The target is holo-[acyl-carrier-protein] synthase from Veillonella, an enzyme that activates acyl carrier protein by attaching a phosphopantetheine arm. The site consists of a loop and its neighboring helices, and the binder is a 118-residue nanobody.

Target sequence: MKLGIDIIEIERIQKAIERNNAFIERVYTPTEVSYCKGKGKHQYESFAGLYAAKEAFLKALGTGMRYGSWQEIQIDHDELGAPYITISGVFKNIFEQAGYSDVQVSISHCQNIAMAQVILSK

Starting nanobody: EVQLVESGGRLVRTGGSLRLSCAASGSISSIKNMGWFRQAPGKEREVVALINLRESATWHADFVKGRFTISRDNAKNTVYLQMNSLKPEDTAVYYCAARTRRSSSWYWGQGTQVTVSS

Predicted starting complex, target first:
């Protein structure tokens, strides 16, 4: 079992999105963008939560963002709105070769901060 | 478009050493990552070693346990895999792979056969 956690200021993500057109395209999948923008005035909480979840996953895996891309780590939501992670690309290879079979994620935020926790298990 | 050409695969004895090379050509300025994968008969392709070209950071799979080392030649667009203490289990086709910053997909070479005999 490996744990990763990340905390980020929502305003930092909002400013990154507003400052750099390419930031959204580099970090988020089209599905994630659609999900976050569907939250309207609360969209930046969602963008920040997904960013924190990707960072938490990378901390748990131990690689950092060195060998793959942000879009290989997609945060999806089930019918009840609970988040789950879909892994592709080289991060999927590393995950499976390390013997992990399951990944769980939880995302939370308050007014100013988003946080995510990821657990990898064998 | 990126083209990759592997070389150096051959038959070696258990305990021996071998160095694989991969030369990249084409749109090479856009390459962010290179690496080595392998596939033994009847098995899925697996990642052996990776390098981030911008940071020169490297990653190696646990099953090579310090026996293999990925490196690059800064003057050429070439990555190497130094393989030491070879075991029969290392027998596979070894593929060079590259990923550009605009794609999550990998470009693949044709592969080079490594055979480790007892």
């Amino acid at each position: 079992m490996k744990l990763g956690i990340d905390i980020i200021e929502i305003e930092r993500i909002q400013k990154a999105i507003e400052r750099n057109n390419a930031f959204i395209e580099r970090v988020y999948t089209p599905t994630e963008v659609s999900y976050c923008k569907g939250k309207g005035k609360h969209q930046y909480e969602s963008f920040a939560g997904l960013y924190a979840a990707k960072e938490a996953f990378l901390k748990a895996l131990g690689t950092g963002m060195r060998y793959g891309s942000w879009q290989e780590i997609q945060i999806d939501h089930d019918e009840l709105g609970a988040p789950y992670i879909t892994i592709s690309g080289v991060f999927k290879n590393i995950f499976e070769q390390a013997g992990y079979s399951d990944v769980q994620v939880s995302i939370s935020h308050c007014q100013n901060i988003a946080m995510a926790q990821v657990i990898l298990s064998k | 478009e990126v083209q990759l050409v592997e070389s150096g695969g051959r038959l070696v004895r258990t305990g021996g050493s071998l160095r694989l090379s991969c030369a990249a050509s084409g749109s090479i300025s856009s390459i962010k990552n290179m690496g080595w994968f392998r596939q033994a008969p009847g098995k899925e392709r697996e990642v052996v070693a990776l390098i981030n070209l911008r940071e020169s950071a490297t990653w190696h799979a646990d099953f090579v346990k310090g026996r293999f080392t990925i490196s690059r030649d800064n003057a050429k667009n070439t990555v190497y895999l130094q393989m030491n203490s070879l075991k029969p289990e290392d027998t596979a086709v070894y593929y060079c792979a590259a990923r550009t910053r605009r794609s999550s997909s990998w470009y693949w070479g044709q592969g080079t056969q490594v055979t480790v005999s007892s």

Every structure here is predicted, and every verdict comes from scoring those models rather than from measurement. Numbering runs sequentially along each chain, not by an antibody scheme.

The target's loop spans M65 to S69, with Q71 and E72 just beyond it, and a nearby helix presents V90, N93, I94 and Q97. Each step makes one replacement in the baseline, the best nanobody so far.

What does W59T do in CDR2, where the tryptophan rests against the target's Y67 and I94?

Result: It scores below the baseline. The nanobody no longer settles into a reliable pose, probably because threonine is too small to span loop and helix.

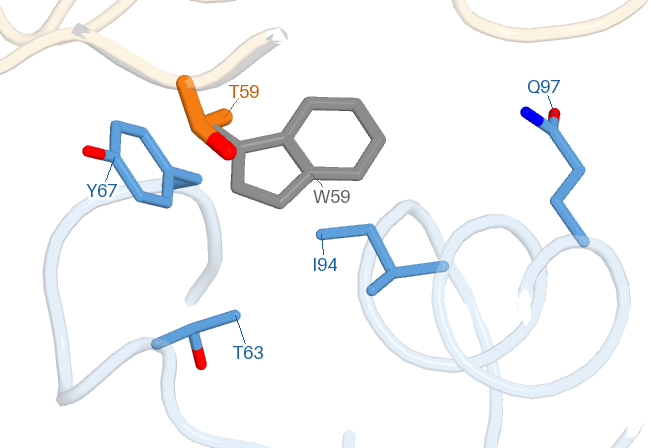
W59T laid onto the earlier design's pose, with the old side chain gray, the new one orange, and target residues T63, Y67, I94 and Q97 blue. Dashes in these pictures mark polar contacts in a single prediction; the text counts only contacts that most of the models share.

How does S104P fare, replacing a CDR3 serine that only grazes the target's S69 and E72?

Result: It scores above the baseline and is carried forward. Proline lies against target Q71, while the binder's K32 and H60 gain contacts and its R99 loses a hydrogen bond. The rigid ring may steady CDR3 in a useful shape.

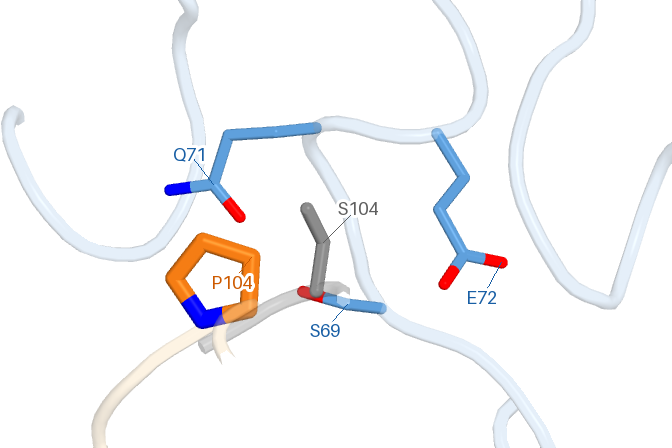
S104P beside target S69, Q71 and E72.

What about A57R, at a CDR2 alanine touching target Y67?

Result: The variant scores below the baseline. The new arginine sits against target R66, and the two positive charges likely repel.

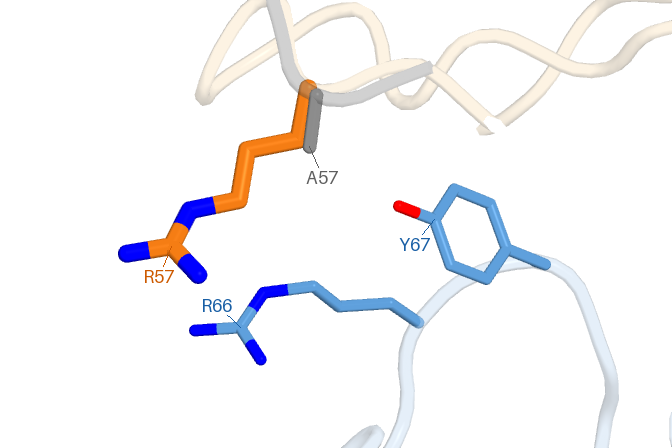
A57R with target R66 and Y67.

What comes of W59L, with the tryptophan now touching target Y67, I94 and Q97?

Result: The score falls far below the baseline, and no dependable pose emerges. Leucine is hydrophobic too, but apparently cannot stand in for a broad, flat ring system.

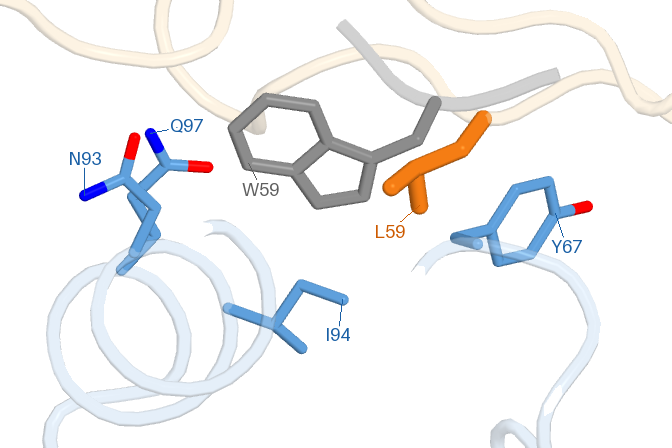
W59L among target Y67, N93, I94 and Q97.

The CDR2 residue L50 nestles against target Y67 and V90. What does L50D do?

Result: It scores far below the baseline, with no trustworthy placement. Burying a charge in this greasy patch is probably costly.

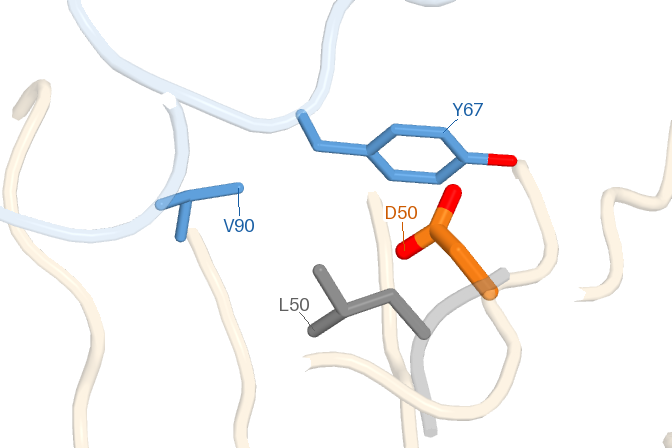
L50D near target Y67 and V90.

How about T58Y, where the CDR2 threonine makes a backbone hydrogen bond with target Y67?

Result: This one scores below the baseline. The hydrogen bond survives, so the contacts leave the drop unexplained.

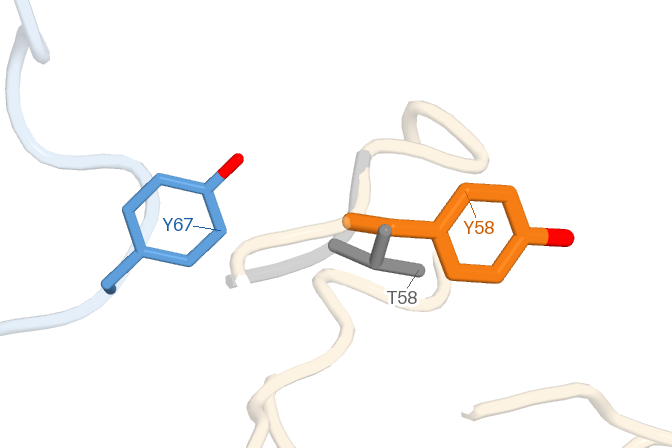
T58Y beside target Y67.

Also in CDR2, N52 leans on target R66 and hydrogen-bonds to its backbone. What follows from N52W?

Result: The design lands far below the baseline. Its pose becomes uncertain, suggesting that tryptophan is too bulky to fit beside the loop.

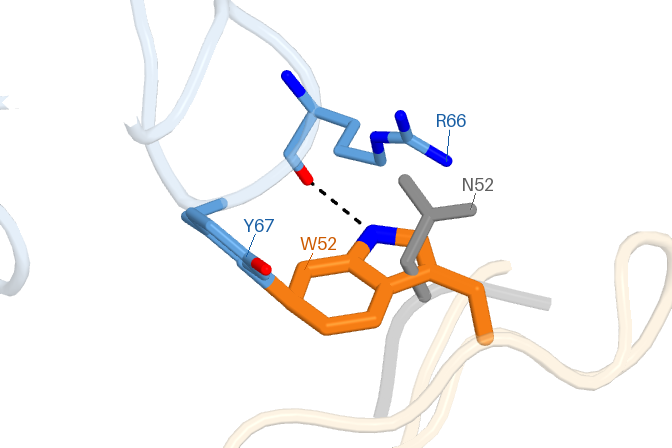
N52W with target R66 and Y67.

What happens when E55D shortens the CDR2 glutamate that lies against target R66 and forms a salt bridge with it?

Result: It scores above the baseline and takes its place. Aspartate keeps both interactions, the binder's N52 gains contact with target Y67, and its N33 shifts a hydrogen bond from the R66 backbone to that of Y67. Although N52 loses its own bond to R66, the shorter acid may seat the loop more snugly.

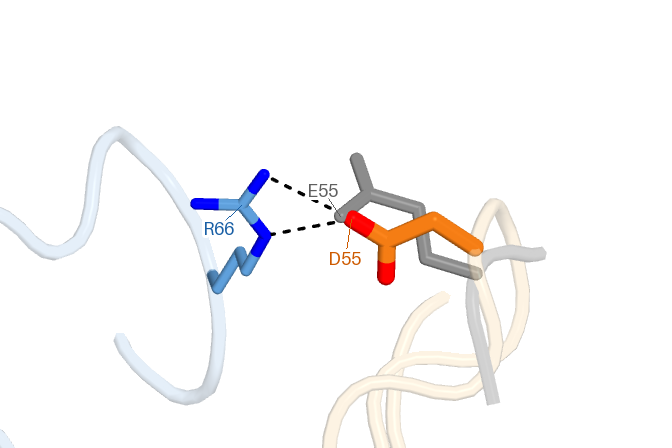
E55D facing target R66.

Does R102L matter, at a CDR3 arginine with no lasting target contact?

Result: It scores below the baseline. Leucine finds no steady partner either, and the binder's N52 loses touch with target Y67, so the effect is presumably indirect.

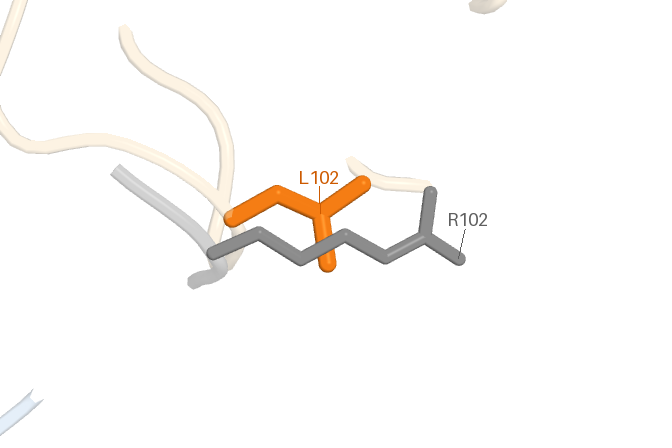
R102L, with no target residue close enough to draw.

The binder's A57 now only brushes target R66 and Y67. What does A57S change?

Result: The score is about level with the baseline, so alanine stays. Serine adds a hydrogen bond to Y67, but the binder's N33 and N52 shift contacts from Y67 toward R66, perhaps an even trade.

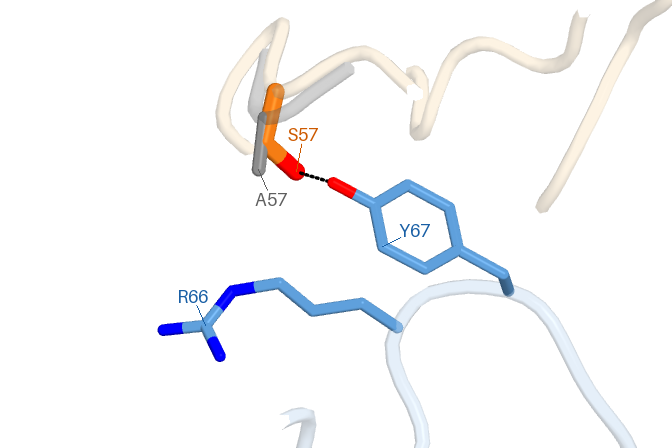
A57S beside target R66 and Y67.

What if R54D reverses the charge of a CDR2 arginine that has no steady partner on the target?

Result: The replacement scores below the baseline. Aspartate also stays unengaged, yet the binder's K32 loses target M65 and G68, and its W59 loses N93. The new charge may disturb how the binder's loops sit.

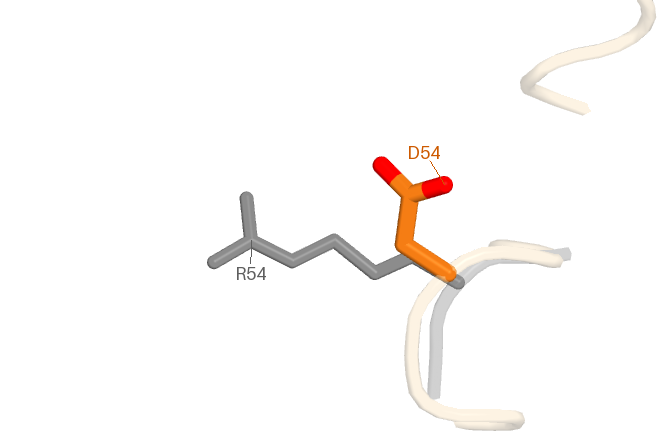
R54D, with no target residue near enough to show.

How does N52Q do, lengthening the asparagine that lies against target R66 and Y67?

Result: It roughly ties with the baseline and is not kept. Glutamine holds both contacts and hydrogen-bonds to the Y67 backbone, a gain possibly offset by contacts lost at the binder's K32 and D55.

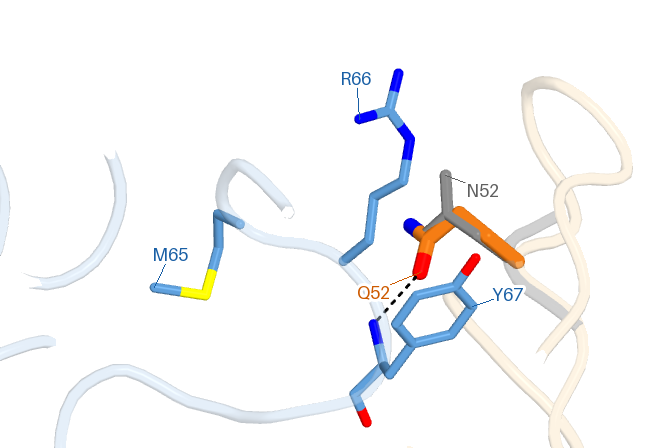
N52Q with target M65, R66 and Y67.

And A57V, at the alanine that skims target R66 and Y67?

Result: It scores far below the baseline. Valine touches R66 and makes a backbone hydrogen bond with Y67, but the binder's K32 lets go of the target loop. Since serine is tolerated and arginine is not, space may be tight, especially for a side chain that branches near the backbone.

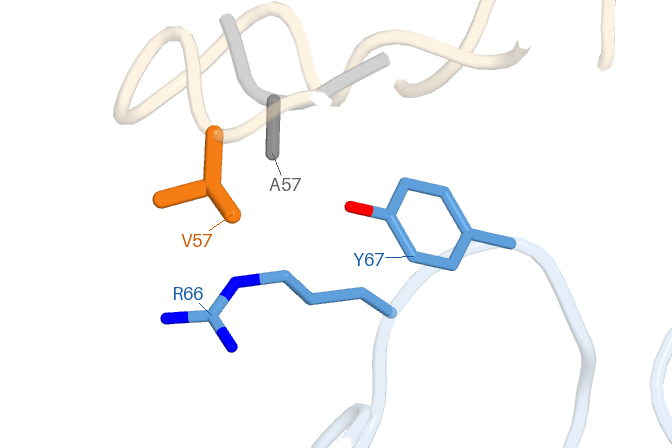
A57V near target R66 and Y67.

What does P104S do, restoring serine where the proline now lightly touches target S69 and Q71?

Result: The reversal scores below the baseline, so proline stays. Serine hydrogen-bonds to Q71, but the binder's K32 loses target M65 and G68. This fits the idea that proline contributes through loop shape.

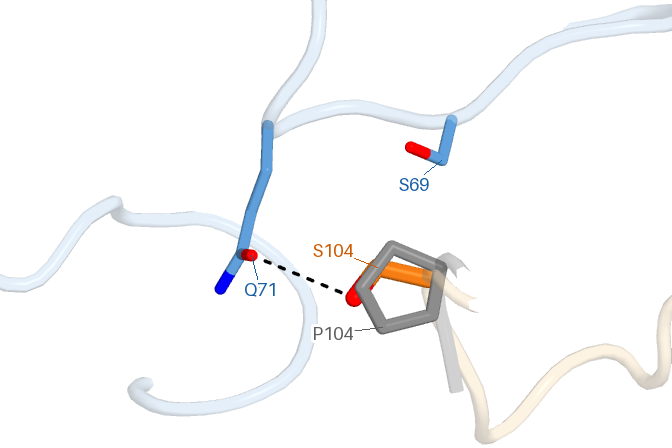
P104S beside target S69 and Q71.

In CDR3, R99 rests on target G68 and forms a salt bridge with E72. How does R99L fare?

Result: It scores above the baseline and is adopted. Leucine keeps the G68 contact, while the salt bridge and the binder's K32 contacts disappear. Meanwhile, framework F37 reaches target V90, and the binder's P104 engages S69 and Q71. A compact hydrophobic side chain may let these surfaces close together.

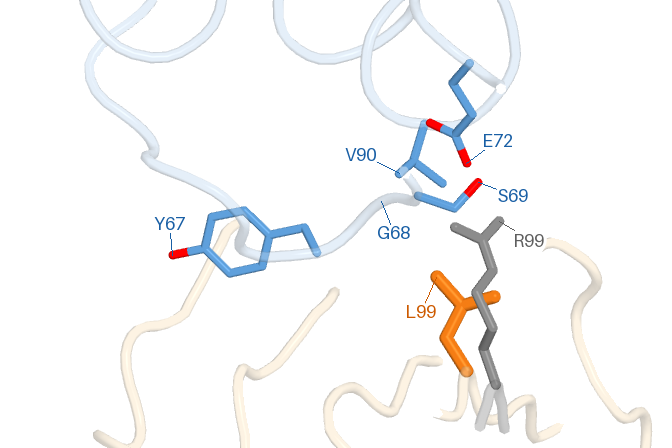
R99L among target Y67, G68, S69, E72 and V90.

What about W59Y, a swap of aromatics where tryptophan now covers target Y67, N93, I94 and Q97?

Result: The score ends up far below the baseline. Tyrosine keeps Y67 and I94 and hydrogen-bonds to Q97, but framework H60 and D62 lose their bonds to Q97, even as framework V47 gains bonds to the helix. As with threonine and leucine, tryptophan's larger surface seems to be what is missing.

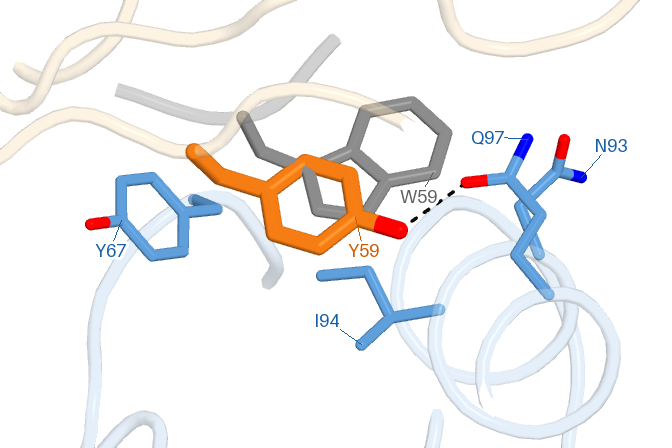
W59Y among target Y67, N93, I94 and Q97.

The best design is S104P+E55D+R99L, which scores far above the start and has a confidently predicted interface.

Final nanobody: EVQLVESGGRLVRTGGSLRLSCAASGSISSIKNMGWFRQAPGKEREVVALINLRDSATWHADFVKGRFTISRDNAKNTVYLQMNSLKPEDTAVYYCAALTRRSPSWYWGQGTQVTVSS

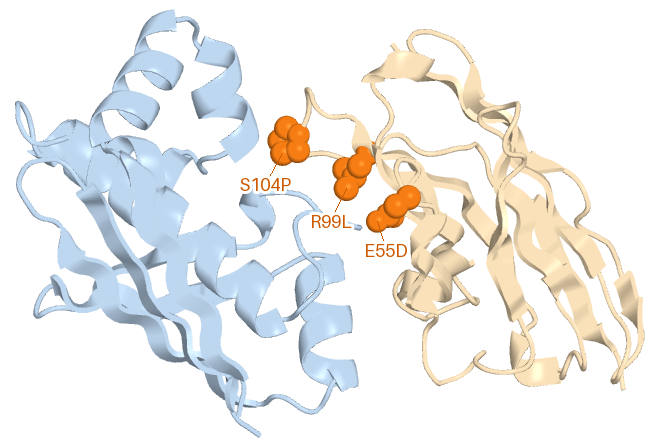
The final complex, with the target pale blue, the binder pale orange and the side chains changed by S104P+E55D+R99L as orange spheres.

The predictions favor a binder that grips the target's Y67 and the adjacent helix together. That calls for tryptophan at binder position 59 and hydrophobic leucine at 50, with F37 and W106 against target V90, and H60 and D62 hydrogen-bonding to target Q97. Along the target loop, the binder's N33 holds the backbone, and the models prefer a short acid at 55 facing R66, an amide at 52, and alanine or serine at 57. In CDR3, they favor leucine at 99 and proline at 104.

They disfavor smaller residues at 59, an acid at 50, bulky rings at 52 or 58, and branching or positive charge at 57. The binder's R54 and R102 also outscore the replacements tried despite lacking steady contacts, and an extra hydrogen bond alone is no promise of better predicted binding.